# Reading an antibody interface on a DUF2185 protein

The target, a DUF2185 domain-containing protein from Nocardioides bruguierae: MDEEHGAETDPRTDPRTGAGLGVSVSRRVHEGERPGYVVRDEPLGPHDSGWQLLVGDETPAELDDPFAIAVLPLAEVARRWPALAAVLRDGPLGGEWVRDAASGRYVPRPGEA

The starting antibody Fv: VH: EVQLVESGGGLIQPGGSLRLSCVVSGFTFRLSYLSWIRQAPGKGLEWVSVIGAGGSTKYADSVKGRFTISRDSSQNTLYLQMNSLRAEDTAVYYCARKHMGGMAWGQGTLVTVSS VL: DIQMTQSPSPLSASVGDRVTITCQASQDISNYLNWYQQKPGKAPKLLIHDASYLEAGVPSRFSGSGSGTDFTFTISSLQPEDIATYYCQQGYTSKFTFGGGTKVEIK

Predicted complex (target, then binder):
Amino acid sequence: MDEEHGAETDPRTDPRTGAGLGVSVSRRVHEGERPGYVVRDEPLGPHDSGWQLLVGDETPAELDDPFAIAVLPLAEVARRWPALAAVLRDGPLGGEWVRDAASGRYVPRPGEA
Amino acid sequence: EVQLVESGGGLIQPGGSLRLSCVVSGFTFRLSYLSWIRQAPGKGLEWVSVIGAGGSTKYADSVKGRFTISRDSSQNTLYLQMNSLRAEDTAVYYCARKHMGGMAWGQGTLVTVSS
Amino acid sequence: DIQMTQSPSPLSASVGDRVTITCQASQDISNYLNWYQQKPGKAPKLLIHDASYLEAGVPSRFSGSGSGTDFTFTISSLQPEDIATYYCQQGYTSKFTFGGGTKVEIK
């Protein structure tokens, strides 16, 4: 039972944010948990938005789960979690954000590279 | 720009040890699946090892017990410790990052194991 | 481990020819199959990911198809700059495996 990658989504369904882009998400985010940790890396290929979303408290075992690298369309992410809109619009490459539980806003933090 | 830069290759005698490094930028190191892949002169590509974002490691049977993959997130560096080197370990060693179904590759570092 | 069987190897063709390379997996790998081009002294370059998706900047004469166990890579009209060795690679498991490579030469 070797590790298995998550199912790919078709990013071509996004009419608002540059159709064809995917967001890497942890399994827990893919299954509906609210993102608490957001990163923007340089895109690897034409379907990669560079965005990655985690809950923020994934265990090492969860991070090594083959489904921990799942993909959601960027439009779906924006629709599911409107609080991410400002970050997705304005967040610079290399940026890192954490959800503040009190305000519900995503605030920058110094990244560990 | 995603960059991966290998170093530490060289000429070593059989039975010797060598440590390869791969310094990376352009992506979040601690969230990445990172691999070593090698290519013997004139031969095809052979996967060597992977370290997952959670720290788990896997190795090709041909290197298991002799090679150790590790990483240092504070230095954005992936390592391959190679012990008990054999002539058949002679190859260009590439580090690579798996992301979104694709792979980003470094330029490689040559390891030559010869008496 | 998932074995990848690639053919032909080698392949000679003329400029302008349609070139077809096949890759067979020892088990179902869905569409998690990549194609790489490698020129001497250079790192492999990803051309196609997930069986059929062209990387940015890759000429449209390159294409890929297939799913499950059987995959095809095609150069619709071979150009001199396409002389290289081509590899398939399964990305279905963390222990990636590669095909044996197909060296494409101009006849």

The heavy chain makes most of the starting contacts, spanning target Tyr37 to Asp48 and reaching Ser24, Asp64 and Glu96. Numbering is sequential along each chain. All structures and outcomes here are computed predictions, untested by experiment. Each mutant is compared with the reference, the best design so far.

## Heavy CDR3 and the light-chain rim

Heavy His99 lies against target Leu44 and Gln52 and hydrogen-bonds to Asp48. Would asparagine in its place mature affinity? No, predicted affinity erodes. The mutant has no reliable placement, perhaps because the smaller amide cannot supply both the ring's packing and its hydrogen bond.

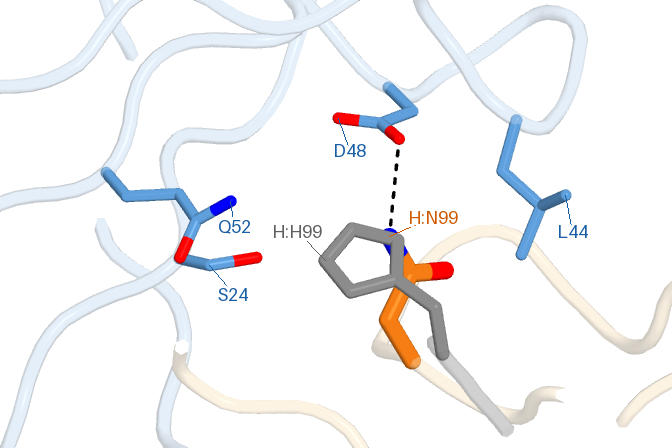
Asparagine replacing heavy His99 near target Leu44, Asp48 and Gln52, with the old side chain gray, the new orange and target residues blue. Here and below, any dashes link polar atoms that lie close in one sampled model; the description keeps to bonds found in a majority of the models.

Light Tyr92, in CDR3, grazes target His5. Does phenylalanine in its place compromise binding? No, modelled binding is intact, though no better, so the reference stays. The new ring rests on target Phe67, and the hydroxyl seems dispensable.

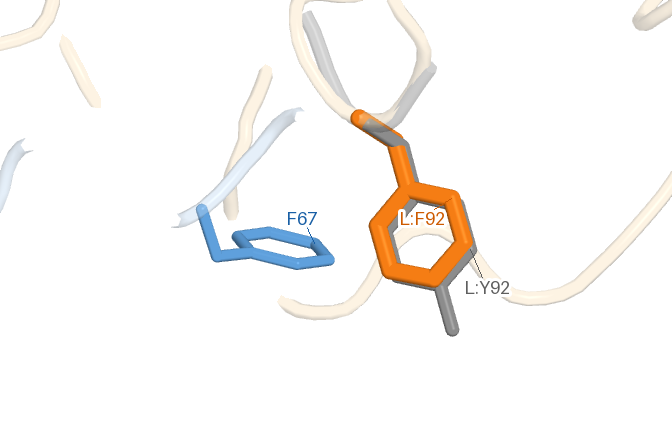
Phenylalanine replacing light Tyr92 near target Phe67, with the old binder laid onto the new pose.

Light Asp50, in CDR2, has no lasting target contact. Does a mutant with histidine there outperform the reference? No, it is predicted to underperform. Its position on the target is uncertain, and the contacts do not explain the loss.

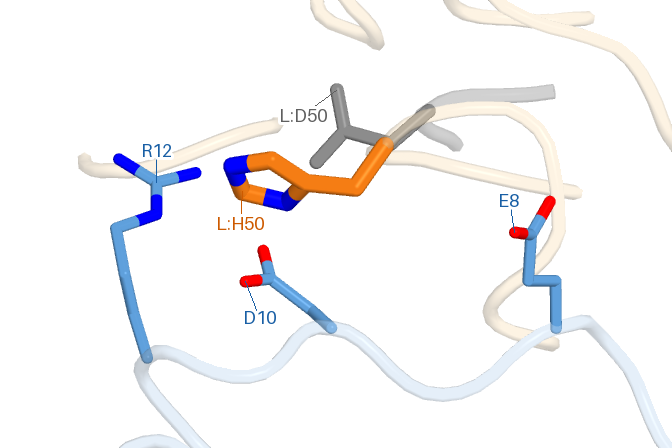
Histidine replacing light Asp50 near target Glu8, Asp10 and Arg12.

## Heavy CDR1 and CDR2

The backbone of heavy Gly55 hydrogen-bonds to target Asp64. If tyrosine in its place were the only difference, would binding remain the same? No, it is expected to decrease. No dependable pose emerges, and a side chain may disturb the CDR2 turn that cradles Asp64.

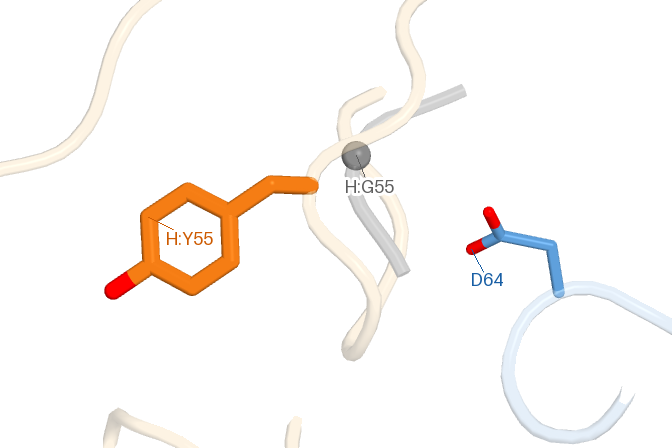
Tyrosine replacing heavy Gly55 near target Asp64.

Heavy Gly26, in CDR1, shares a backbone hydrogen bond with target Glu42. Would histidine in its place be an affinity-maturing swap? No, computed affinity falls, and the docking becomes uncertain. Glycine allows backbone angles that other residues resist, which this bond may require.

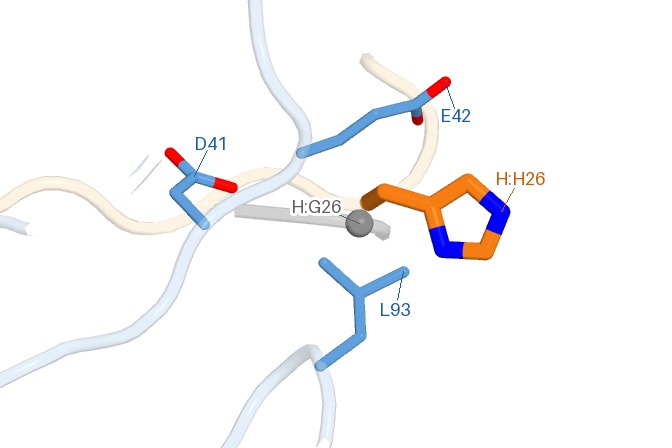
Histidine replacing heavy Gly26 near target Asp41 and Glu42.

The next mutant has alanine in place of heavy Gly26, phenylalanine for heavy Leu31, aspartate for heavy Lys98 and lysine for light Glu55. Gly26 bonds to target Glu42, Leu31 touches Leu54, Lys98 has no regular partner, and Glu55 skims Leu44 to Pro46. Do these swaps compromise binding? Yes, severely, the prediction says. No convincing complex results, and the blame cannot be assigned to any one swap.

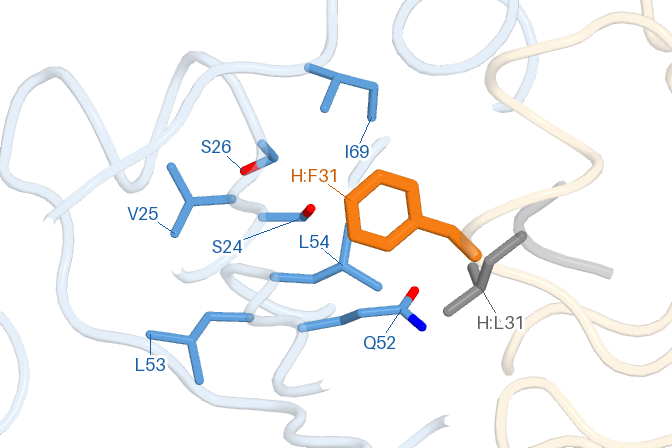
Phenylalanine replacing heavy Leu31 near target Ser24, Gln52 and Leu54.

Heavy Arg30 packs against and hydrogen-bonds to target Tyr37 and forms a salt bridge with Glu96, although the like-charged Arg109 is close. Does methionine in its place outperform the reference? No, it is predicted to fall far behind, with no trustworthy pose. Methionine offers length without charge or hydrogen-bond donors, so those polar links probably outweigh any repulsion.

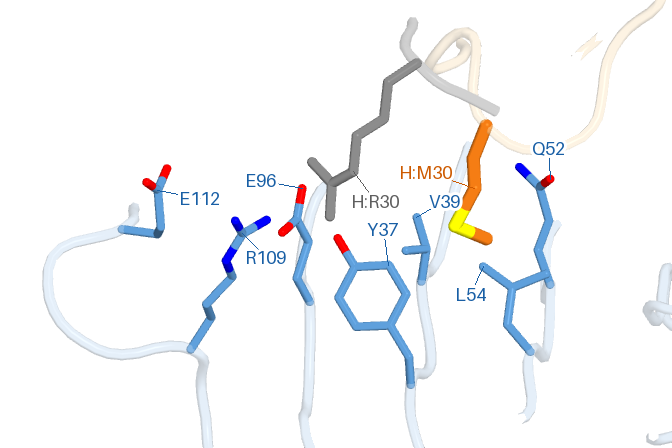
Methionine replacing heavy Arg30 near target Tyr37, Glu96 and Arg109.

Now take histidine in place of heavy Arg30, arginine for heavy Ala53, tyrosine for heavy Ser56 and arginine for light Asp50. Arg30 holds target Tyr37 and Glu96, Ala53 and Ser56 bond to Asp64, and Asp50 lacks a stable partner. Would binding remain the same? No, modelled binding drops sharply. The placement is unresolved, possibly because two polar anchors are altered at once, though no swap is isolated.

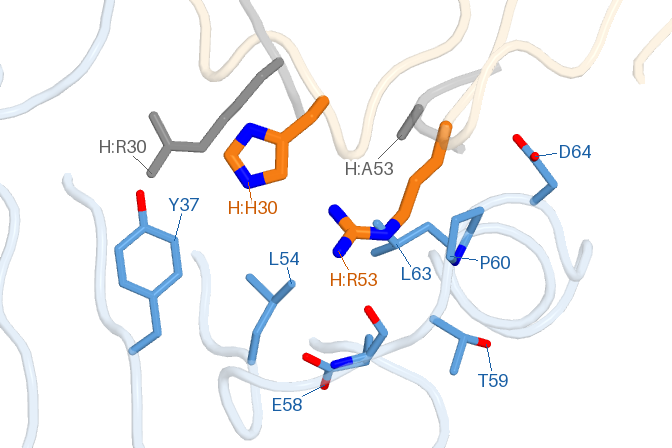
Histidine and arginine replacing heavy Arg30 and Ala53 near target Tyr37, Leu63 and Asp64, with the mutant laid onto the earlier pose.

Heavy Gly54 also offers its backbone to target Asp64. Would asparagine in its place mature affinity? No, predicted affinity erodes greatly. The mutant finds no clear seat, suggesting that the turn lacks the room or flexibility for this side chain.

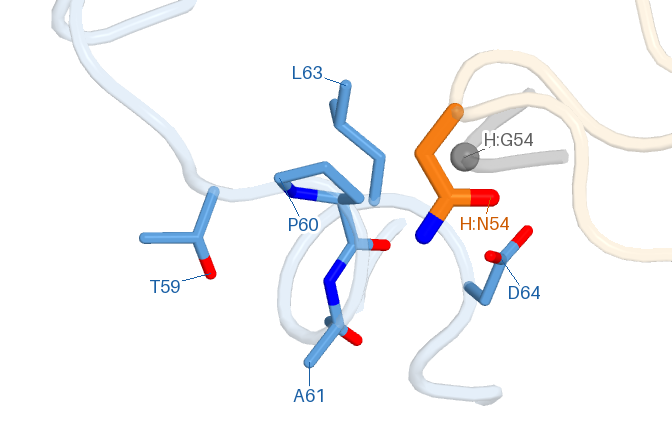
Asparagine replacing heavy Gly54 near target Pro60, Leu63 and Asp64, with the mutant laid onto the earlier pose.

Return to heavy Gly55 and its backbone bond to target Asp64. Does serine in its place compromise binding? Yes, computed binding weakens, and the pose is again doubtful. Since small serine loses as tyrosine does, glycine's backbone freedom probably matters more than bulk alone.

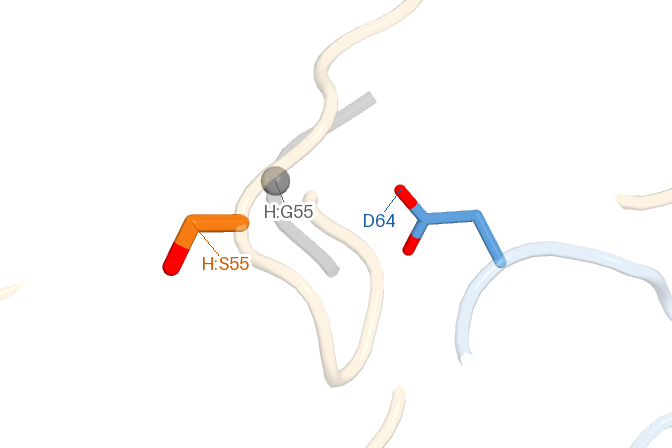
Serine replacing heavy Gly55 near target Asp64.

## The light-chain edge and neighbouring heavy loops

Light Tyr32, in CDR1, leans on target His5. Does aspartate in its place outperform the reference? Yes, by a large predicted margin, and this mutant becomes the reference. Asp32 keeps no persistent target contact, while heavy Leu31 gains one with target Val39. Removing the ring may let the heavy chain settle better, but the contacts hardly explain so large a gain.

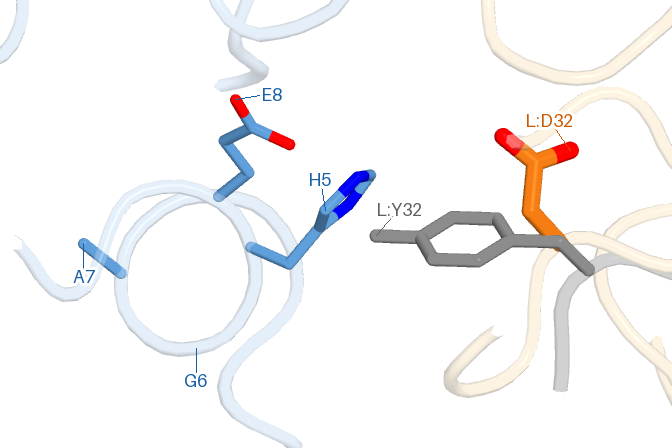
Aspartate replacing light Tyr32 near target His5 through Glu8.

Consider arginine in place of heavy Gly26, phenylalanine for heavy Tyr33, histidine for heavy Gly54 and isoleucine for light Tyr92. The glycines bond to target Glu42 and Asp64, Tyr33 bonds to the Leu63 backbone and touches Asp64, and Tyr92 now meets Phe67. Would binding remain the same? No, it is expected to decrease steeply. No firm pose appears. The lost glycines are plausible causes, but the four effects cannot be separated.

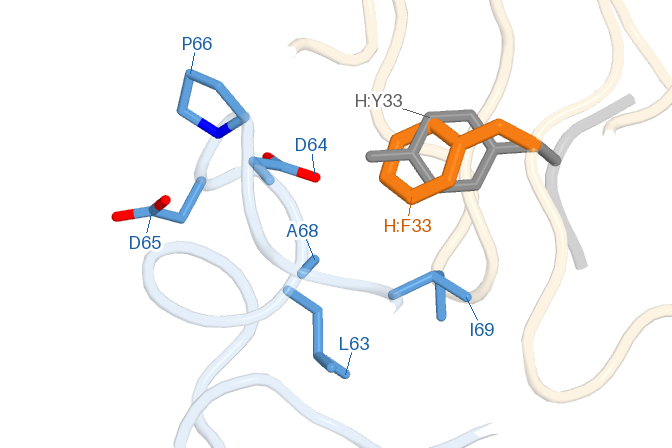
Phenylalanine replacing heavy Tyr33 near target Leu63, Asp64 and Pro66.

Heavy Met100, in CDR3, nestles against target Gly22, Val23, Ser24, Asp48 and Val71. Would leucine in its place mature affinity? No, modelled affinity declines. Leucine misses Gly22 and Val23, and heavy His99 loses its bond to Asp48. A shorter, branched side chain seems to fit this spot less well.

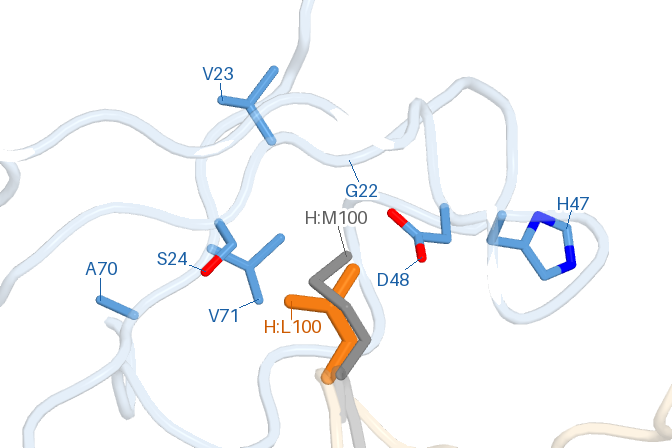
Leucine replacing heavy Met100 near target Gly22, Val23, Ser24, Asp48 and Val71.

Light Tyr53, in CDR2, rests against target Asp14. Does serine in its place compromise binding? No, predicted binding is about level, and the reference keeps its tyrosine. Serine has no consistent contact, and light Tyr92 leaves target Phe67, so these peripheral contacts apparently contribute little.

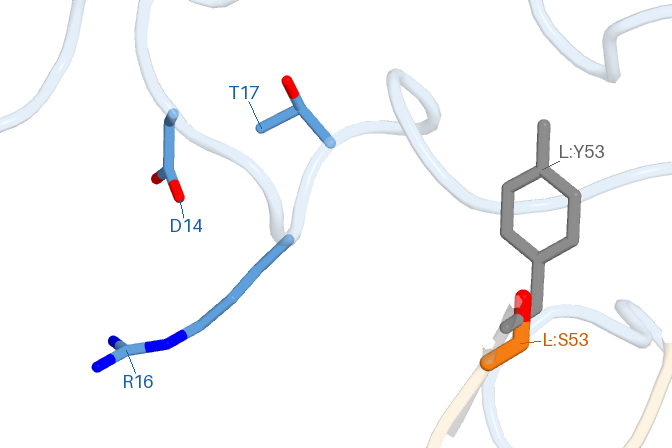
Serine replacing light Tyr53 near target Asp14, Arg16 and Thr17.

## Around the target's Glu42 to Asp48 loop

Heavy Gly102, in CDR3, only brushes target Leu44. Does methionine in its place outperform the reference? Yes, it does in the prediction, and the swap is carried forward. Met102 covers Leu44 and Gly45, and heavy Val2 now meets Leu44 too. The flexible, nonpolar side chain probably fills a gap around that leucine.

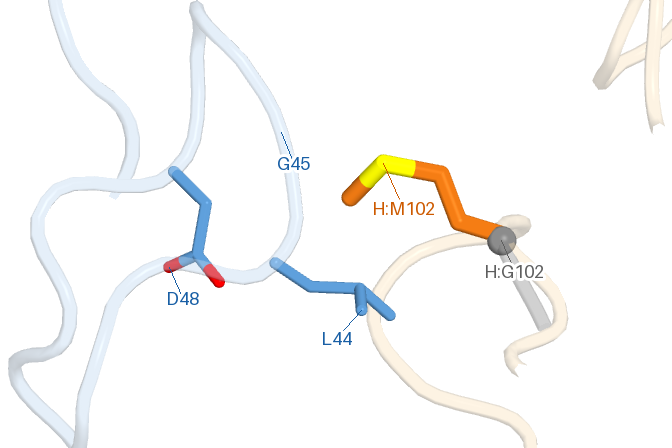
Methionine replacing heavy Gly102 near target Leu44, Gly45 and Asp48.

Heavy Gly26 still pairs with the backbone of target Glu42. If leucine in its place were the only difference, would binding remain the same? No, computed binding decreases greatly, leaving no credible pose. Every mutant lacking this glycine fares worse, consistent with a backbone shape that needs it.

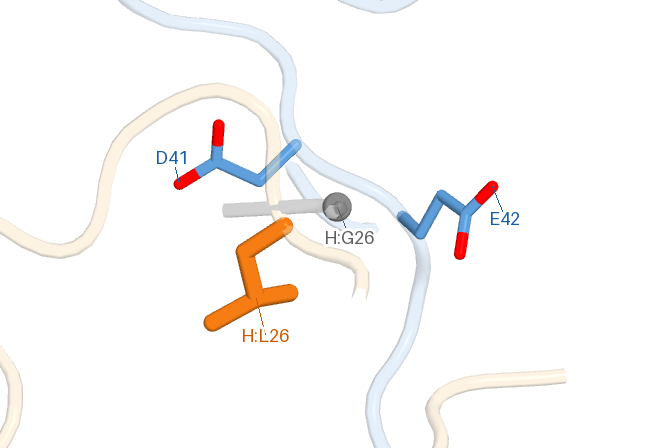
Leucine replacing heavy Gly26 near target Asp41 and Glu42.

Take glutamine in place of heavy Met100, with methionine for light Glu55, glutamine for light Tyr92 and tyrosine for light Phe96. Met100 contacts target Gly22, Ser24, Asp48 and Val71, Tyr92 touches Phe67, and the other two have no enduring partner. Would this combination mature affinity? Yes, predicted affinity rises, and it becomes the reference. Gln100 hydrogen-bonds to Ser24 and Asp48 while still touching Val71. Met55 skims Leu44 to Pro46, Gln92 grazes Phe67, and Tyr96 has no steady contact. Glutamine's unbranched reach and polar tip offer a plausible reason, but no swap can take sole credit.

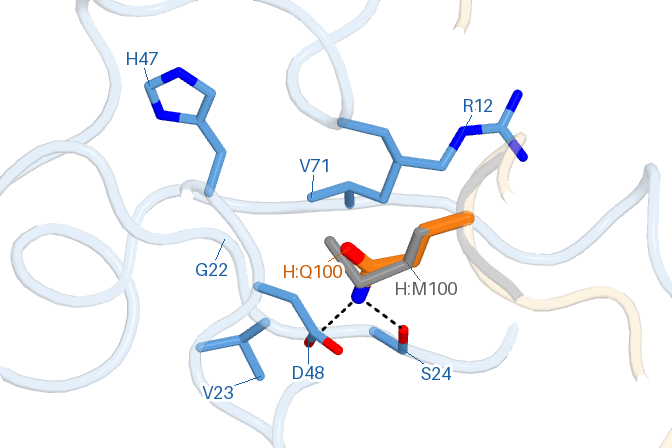
Glutamine replacing heavy Met100 near target Ser24, Asp48 and Val71.

## What this target wants

The best design carries heavy Gln100 and Met102 with light Asp32, Met55, Gln92 and Tyr96. It is predicted to bind far better than the start, through a confidently modelled interface.

Its sequence: VH: EVQLVESGGGLIQPGGSLRLSCVVSGFTFRLSYLSWIRQAPGKGLEWVSVIGAGGSTKYADSVKGRFTISRDSSQNTLYLQMNSLRAEDTAVYYCARKHQGMMAWGQGTLVTVSS VL: DIQMTQSPSPLSASVGDRVTITCQASQDISNDLNWYQQKPGKAPKLLIHDASYLMAGVPSRFSGSGSGTDFTFTISSLQPEDIATYYCQQGQTSKYTFGGGTKVEIK

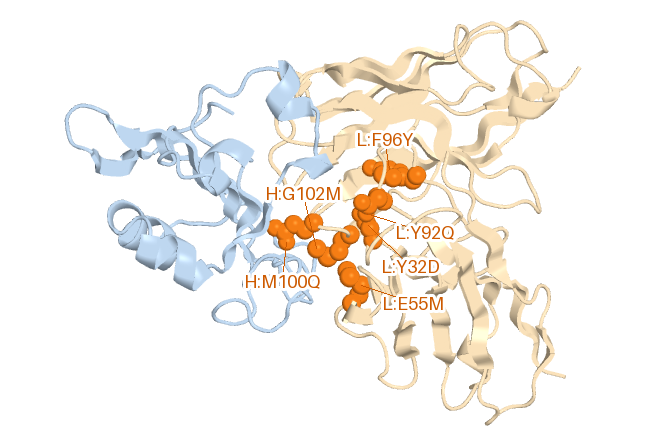
The final complex, with the target pale blue, the binder pale orange and the side chains that differ from the start as orange spheres.

The predictions favor an interface carried by the heavy chain and anchored on the target's acidic residues. Keep heavy Gly26 against the Glu42 backbone, and heavy Gly54 and Gly55 in the turn that, with Ala53 and Ser56, surrounds Asp64. Keep heavy Arg30 for Tyr37 and Glu96, and heavy His99 for Leu44 and Asp48. Heavy Thr28 and Arg97 hold Asp41, though neither is tested by a swap.

They also favor nonpolar cover for target Leu44 from methionine at heavy 102, and a long, unbranched side chain at heavy 100, where glutamine can bond to Ser24 and Asp48. On the light chain, aspartate is strongly preferred to tyrosine at 32, while 53 and 92 appear tolerant.

The modelled results argue against side chains at heavy 26, 54 and 55, methionine at heavy 30, asparagine at heavy 99, leucine at heavy 100 and histidine at light 50.